Q: The target is a bacterial PadR family transcriptional regulator.

Its sequence is: MHGEGGRHGWRGGRGLQRGQIARLIEPCLLILLRDRTAHGYDLIGALGRFGLDPELLDSGLVYRALREMEMAGWVTSDWQVGGAGPPRRVYSLAPAGEAALRAWREELSRTHDFLHRLLDDGIEK

The starting minibinder is: MTEEEKRRYAARLRRRAERLLRKARRKGDGREERILEEMLRNPPGYLPDLDELESNLDSIEDALNQ

Backbone model:
Amino acid sequence: MHGEGGRHGWRGGRGLQRGQIARLIEPCLLILLRDRTAHGYDLIGALGRFGLDPELLDSGLVYRALREMEMAGWVTSDWQVGGAGPPRRVYSLAPAGEAALRAWREELSRTHDFLHRLLDDGIEK
Amino acid sequence: MTEEEKRRYAARLRRRAERLLRKARRKGDGREERILEEMLRNPPGYLPDLDELESNLDSIEDALNQ
């Protein structure tokens, strides 16, 4: 696993919060791309849907995640030209990305079950 | 990031785009050439657009190095 937080986020007083968010950016992006193709700026805006604090999201993190997922074969991209301004990339989910999302869902489901049990047994009783 | 730091970042990315354009022309990669020409015509100044530009240049460079 690459040290994505070493440049900007891991040294602050909220380092665990930033590390948790950096790990979760991948499944969030995969979910968003399962629904539709999108430009990077649309994906950055849509991440608020998951309740992520926009001050903890930086566009460099998102573009780095997209590039890593493209290198892994989980997403593809193509150039879109003809709009105002510079050419932009549009991102799409690849079949390997569907498999990656299923693996994430299994991992997240296990974590959710553990946290649900913790809340039932520990905090309220 | 200060305004001065953003201007330096933008200038660095512009120089990188110019270098990649020369490489694309030498290799005869017409798609990458056209994209780089459009980018140089419409330089961004806003930080998220600069992050996007850097990512796009990484992708172009990967394609040119194949």

A: Every structure and every shift in binding discussed here comes from computation, not measurement.

Q: The first round is E52Y. Binder Glu52, in helix 3, rests against target Tyr63 and forms a salt bridge with target Arg88. Does this variant outperform the starting design?

A: No, it is predicted to underperform badly. No reliable bound pose emerges, possibly because the salt bridge is gone.

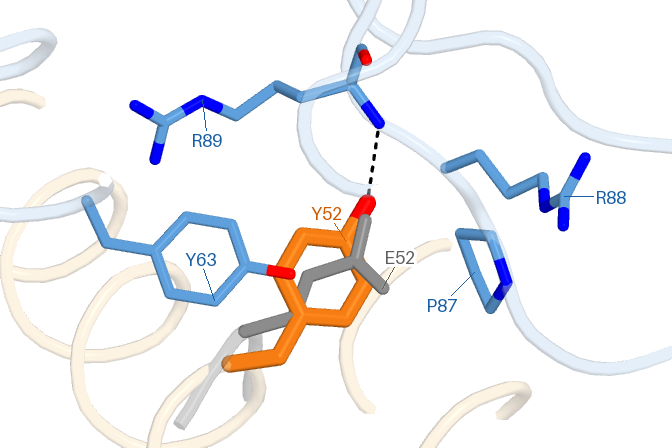
E52Y near target Tyr63 and Arg88, with the old side chain gray, the new one orange and target residues blue. In every panel, a dashed line is a polar contact in that particular model; the text follows the consensus of the predictions, so the two can differ.

Q: Which way does binding move with E52F, replacing that same glutamate?

A: Sharply downward in the prediction, again without a dependable pose. Neither ring seems able to replace the negative charge beside target Arg88.

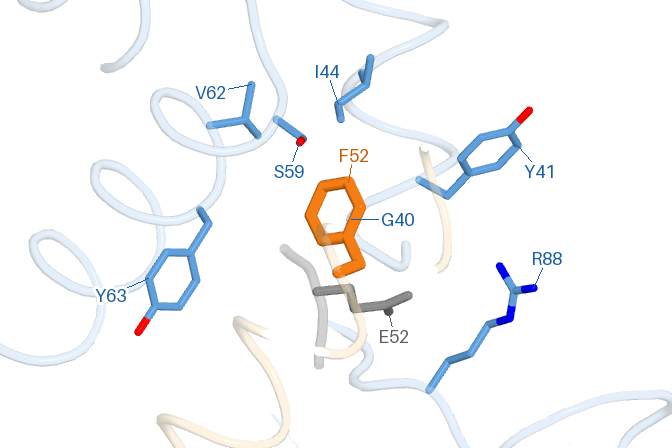
E52F with target Tyr41, Tyr63 and Arg88.

Q: Binder Asp51, in helix 3, hydrogen-bonds to the target's Ser59 and Gly60 backbone, close to its like-charged Asp58. Would D51Y leave binding unaffected?

A: Yes, predicted binding is essentially unaffected. Tyrosine lies against target Ser59 and Gly60, and relief from repulsion may offset the lost hydrogen bonds. The starting design remains the parent, the best so far.

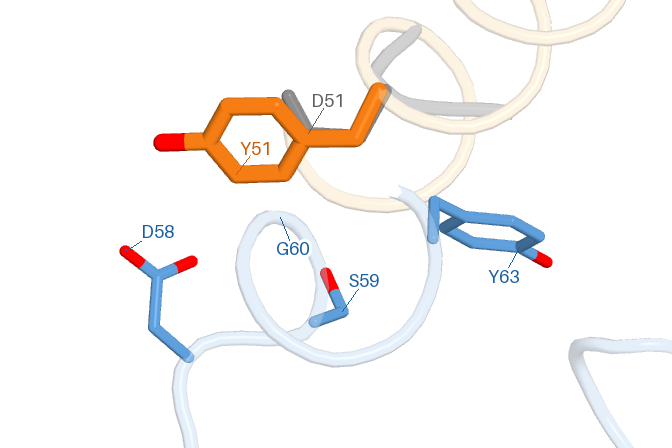
D51Y beside target Asp58, Ser59 and Gly60.

Q: Does D51L, at the same aspartate, make a weaker binder?

A: Yes, it is predicted to be weaker. Leucine touches only target Ser59, so losing the Gly60 contact along with the hydrogen bonds may be the cost.

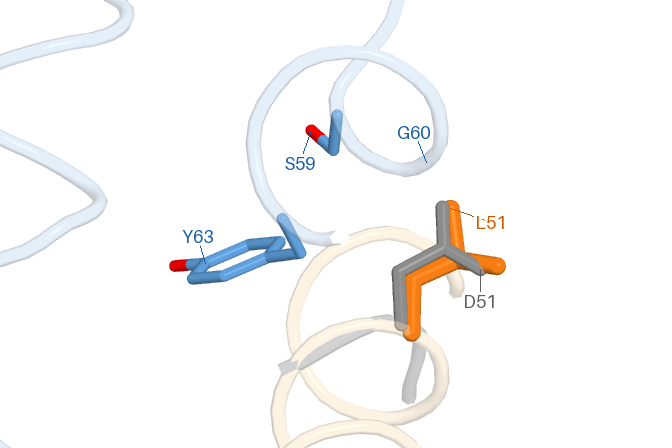
D51L beside target Ser59, Gly60 and Tyr63.

Q: Binder Glu38 in helix 2 touches target Pro87, loop residue Pro48 grazes target Ser59 and Tyr63, and Asp62 in helix 3 pairs with target Arg67. Does E38N/P48Y/D62W beat the parent?

A: No, it is predicted to fall far behind, with no trustworthy pose. Losing the salt bridge to target Arg67 could contribute, but the three swaps arrive together.

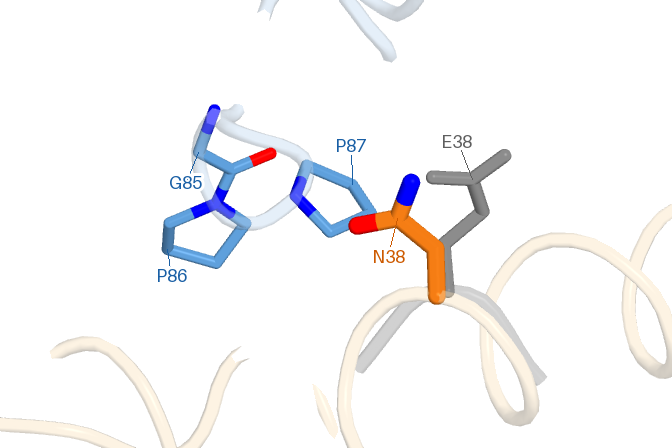
E38N near target Gly85, Pro86 and Pro87.

Q: Binder Ile60, in helix 3, sits against target Trp79. Where does I60E send binding?

A: Steeply downward, by prediction, leaving no convincing pose. A carboxylate probably suits that aromatic surface poorly compared with a hydrophobic side chain.

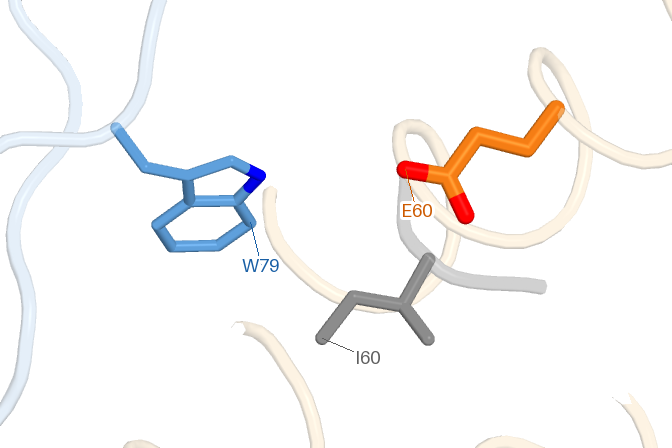
I60E laid onto the parent's pose, beside target Trp79.

Q: Binder Ser55, also in helix 3, touches target Tyr63. Is binding indifferent to S55R?

A: No, computed binding drops greatly. Arginine keeps that contact and binder Pro48 reaches target Tyr41, but binder Asp51 loses its packing against target Ser59 and its hydrogen bond to target Gly60. The longer side chain may shift the helix.

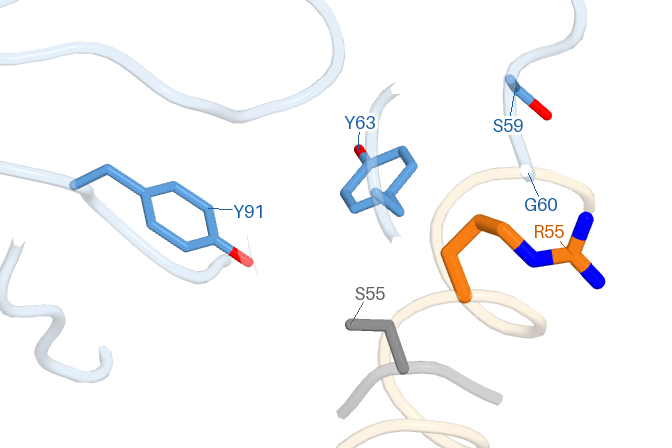
S55R with target Ser59, Gly60 and Tyr63.

Q: Binder Glu32, in helix 2, has no lasting target contact. Does E32M weaken binding?

A: No, predicted binding strengthens, and the swap joins the parent. Methionine only brushes target Trp79. It may make the ring's surroundings more hydrophobic, though so light a contact explains little.

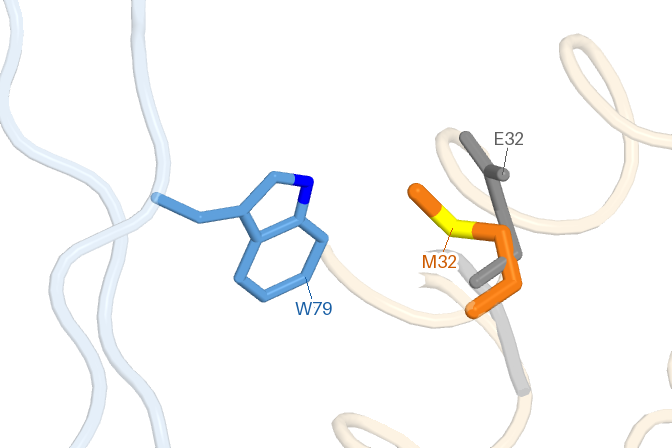
E32M near target Trp79.

Q: Binder Met39, in helix 2, lies against target Trp79 and Pro87. Does M39S outperform this new parent?

A: Yes, in the prediction, so it is kept. Serine just grazes target Pro87, while binder Ser55 gains hydrogen bonds to target Arg89 and binder Pro48 settles against target Ser59. Less bulk may let the binder seat better.

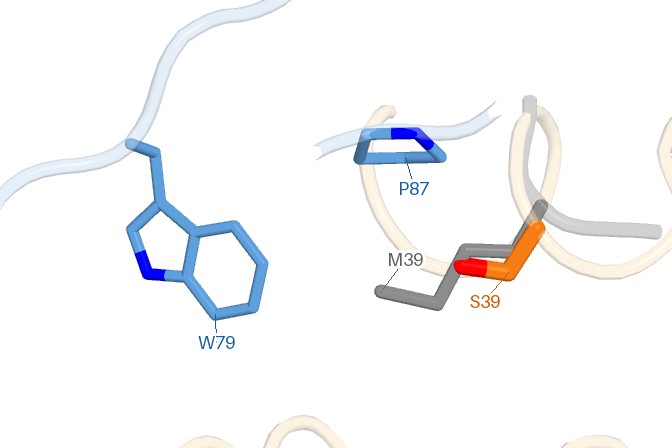
M39S beside target Trp79 and Pro87.

Q: The binder's Pro48 now touches target Ser59, while in helix 3 its own Ser59 touches target Arg89 and its Ile60 meets target Trp79. Which direction does P48L/S59E/I60L take binding?

A: Downward, as modelled. Binder Leu48 makes only glancing contacts, and Leu60 still meets target Trp79. Binder Glu59 forms salt bridges with the target's Arg67 and Arg89 but approaches its Glu70. Repulsion or looser packing could outweigh the new bridges; no swap is isolated.

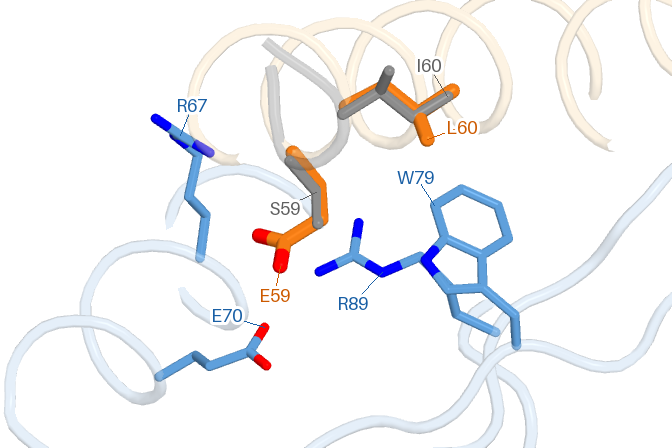
S59E/I60L with target Arg67, Glu70, Trp79 and Arg89.

Q: Binder Arg31, in helix 2, forms a salt bridge with target Asp78 and leans on target Trp79. Would R31A leave binding as it is?

A: Yes, essentially, in the prediction, and the parent stands. Alanine loses both contacts, while binder Glu52 gains packing against target Arg88. This salt bridge appears dispensable.

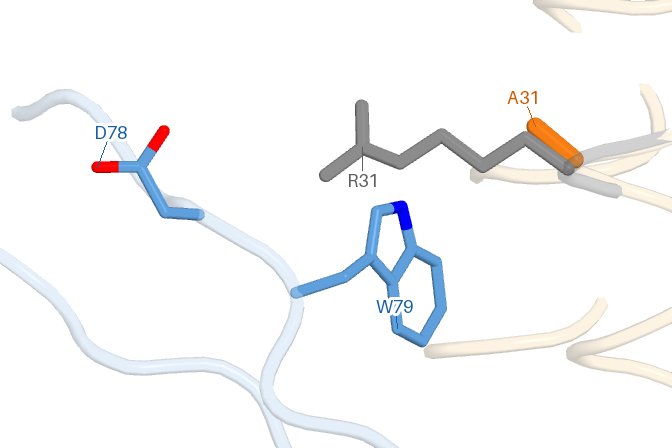
R31A near target Asp78 and Trp79.

Q: Binder Asp51 currently hydrogen-bonds to the target's Ser59 and Gly60 and touches its Tyr63. Does D51H make binding weaker?

A: No, predicted binding is about the same, and the swap is not kept. Histidine reproduces those contacts, which probably explains the tie.

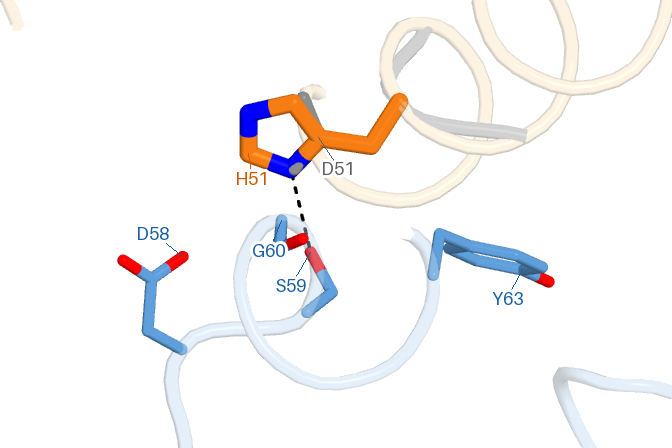
D51H with target Ser59, Gly60 and Tyr63.

Q: Does E38N alone, replacing the binder glutamate against target Pro87, outdo the parent?

A: No, they are predicted to perform alike, so the parent stays. Asparagine keeps that contact and hydrogen-bonds to the backbone of target Gly85, which binder Asn42 stops touching. The earlier triple's drop thus more likely involves P48Y or D62W.

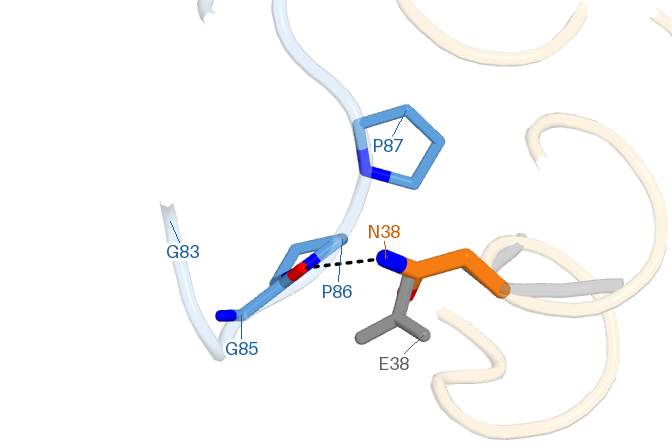
E38N beside target Gly85 and Pro87.

Q: Binder Ala10, in helix 1, makes no stable target contact, Glu38 touches target Pro87, and loop residue Asn42 touches target Gly85 and Pro86. How does binding move with A10G/E38I/N42F?

A: Upward in the prediction, and all three carry forward. Binder Ile38 and Phe42 retain those contacts, and Gly10 still has none. Binder Tyr46 now meets target Gly85 and Pro86, and binder Leu47 also reaches that proline. Binder Pro48 leaves target Ser59, and binder Asn56 loses a hydrogen bond to target Pro87's backbone. Broader hydrophobic cover of this target loop plausibly helps, though no single swap can be credited.

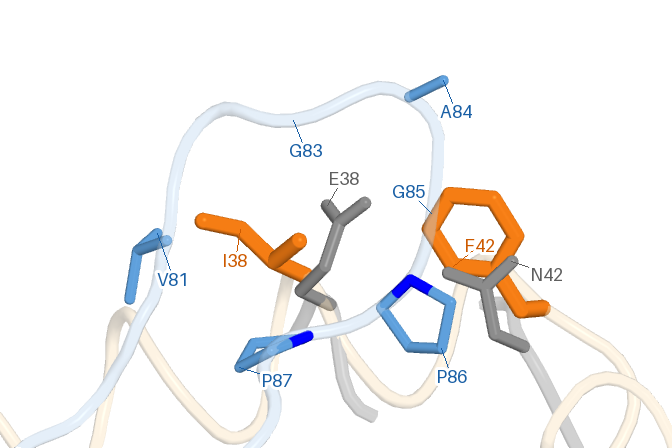
E38I/N42F along target Gly85, Pro86 and Pro87.

Q: Binder Ser59 touches and hydrogen-bonds to target Arg89. Is it true that S59T leaves binding unaffected?

A: Yes, computed binding hardly changes, and serine stays. Threonine loses the hydrogen bond but touches target Trp79 and Arg89, while binder Asn56 regains its bond to target Pro87. These changes may cancel.

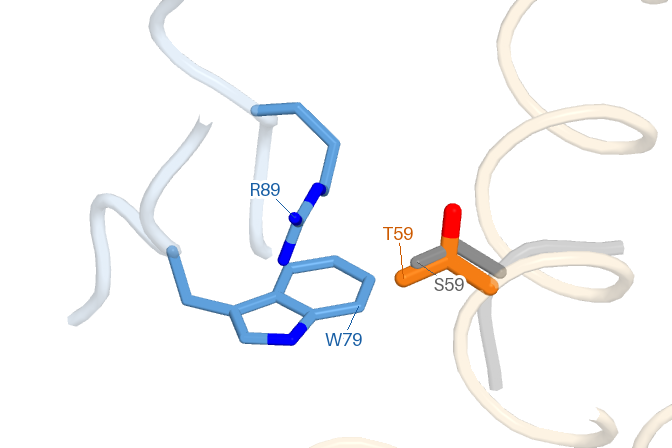
S59T beside target Trp79 and Arg89.

Q: Binder Asp51 still contacts target Ser59, Gly60 and Tyr63, with target Asp58 nearby. Does D51H weaken the present parent?

A: No, predicted binding is again level, and aspartate remains. Histidine keeps the hydrogen bond to target Ser59 and touches target Gly60 and Tyr63. Losing the backbone hydrogen bond may be balanced by reduced repulsion.

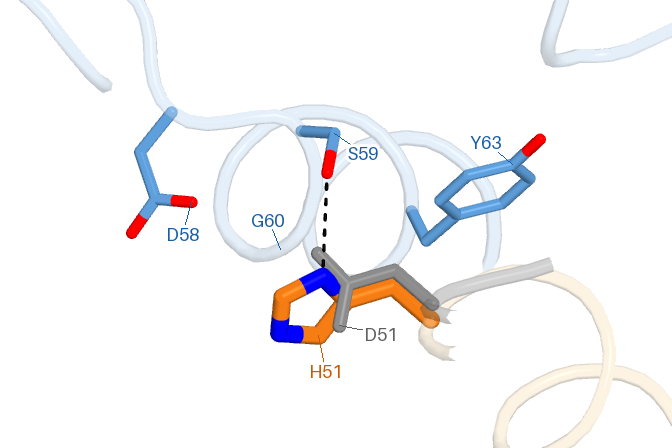
D51H near target Asp58, Ser59, Gly60 and Tyr63.

Q: Binder Phe42 covers target Gly85 and Pro86, Glu52 engages target Tyr63 and Arg88, and the binder's Asp58, in helix 3, grazes target Arg67. Does F42Y/E52I/D58T outperform the parent?

A: No, it is predicted to do far worse. Binder Tyr42 adds a hydrogen bond to target Gly85's backbone, Ile52 touches target Tyr41 and Tyr63, and Thr58 meets target Arg67. However, target Arg88 loses its salt bridge and its contact with binder Leu47, and binder Asp51 leaves target Tyr63. Given the earlier swaps at 52, E52I is the likeliest cause, though it is not isolated here.

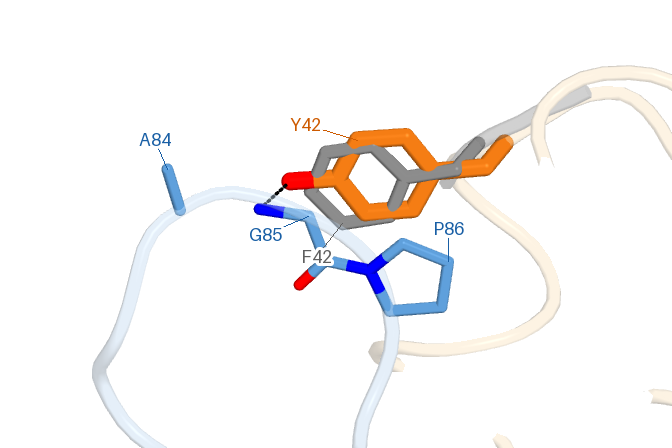
F42Y beside target Ala84, Gly85 and Pro86.

Q: Which design comes out best overall?

A: The one carrying A10G/E32M/E38I/M39S/N42F, predicted to bind far better than the start, with a confidently modelled interface.

Its sequence is: MTEEEKRRYGARLRRRAERLLRKARRKGDGRMERILEISLRFPPGYLPDLDELESNLDSIEDALNQ

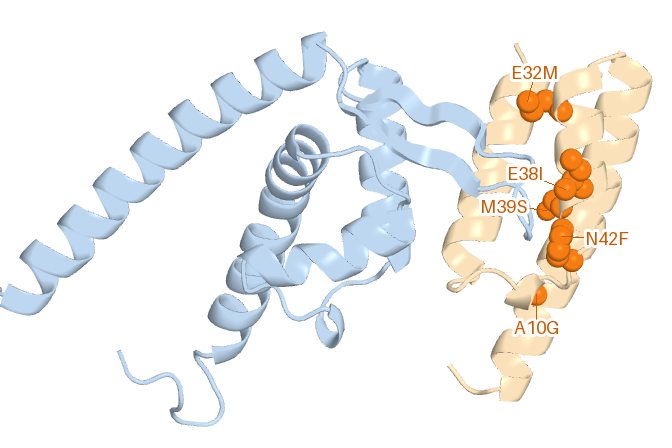
The final complex, with the target pale blue, the binder pale orange and side chains that differ from the start as orange spheres.

Q: What does this target want from a binder?

A: The predictions favor hydrophobic cover for the target's Trp79 and its loop from Gly85 to Pro87, supplied by binder Ile35, Ile38, Phe42, Tyr46, Leu47 and Ile60, with Met32 preferred over glutamate. They favor binder Glu52 opposite target Arg88 and, less certainly, Asp62 opposite target Arg67. Small serines suit binder positions 39 and 55. Position 51 accepts aspartate, histidine or tyrosine, all of which reach target Gly60.

They argue against an aromatic or aliphatic replacement for binder Glu52, glutamate at 60, arginine at 55 and leucine at 51. Extra salt bridges or hydrogen bonds do not by themselves ensure better predicted binding.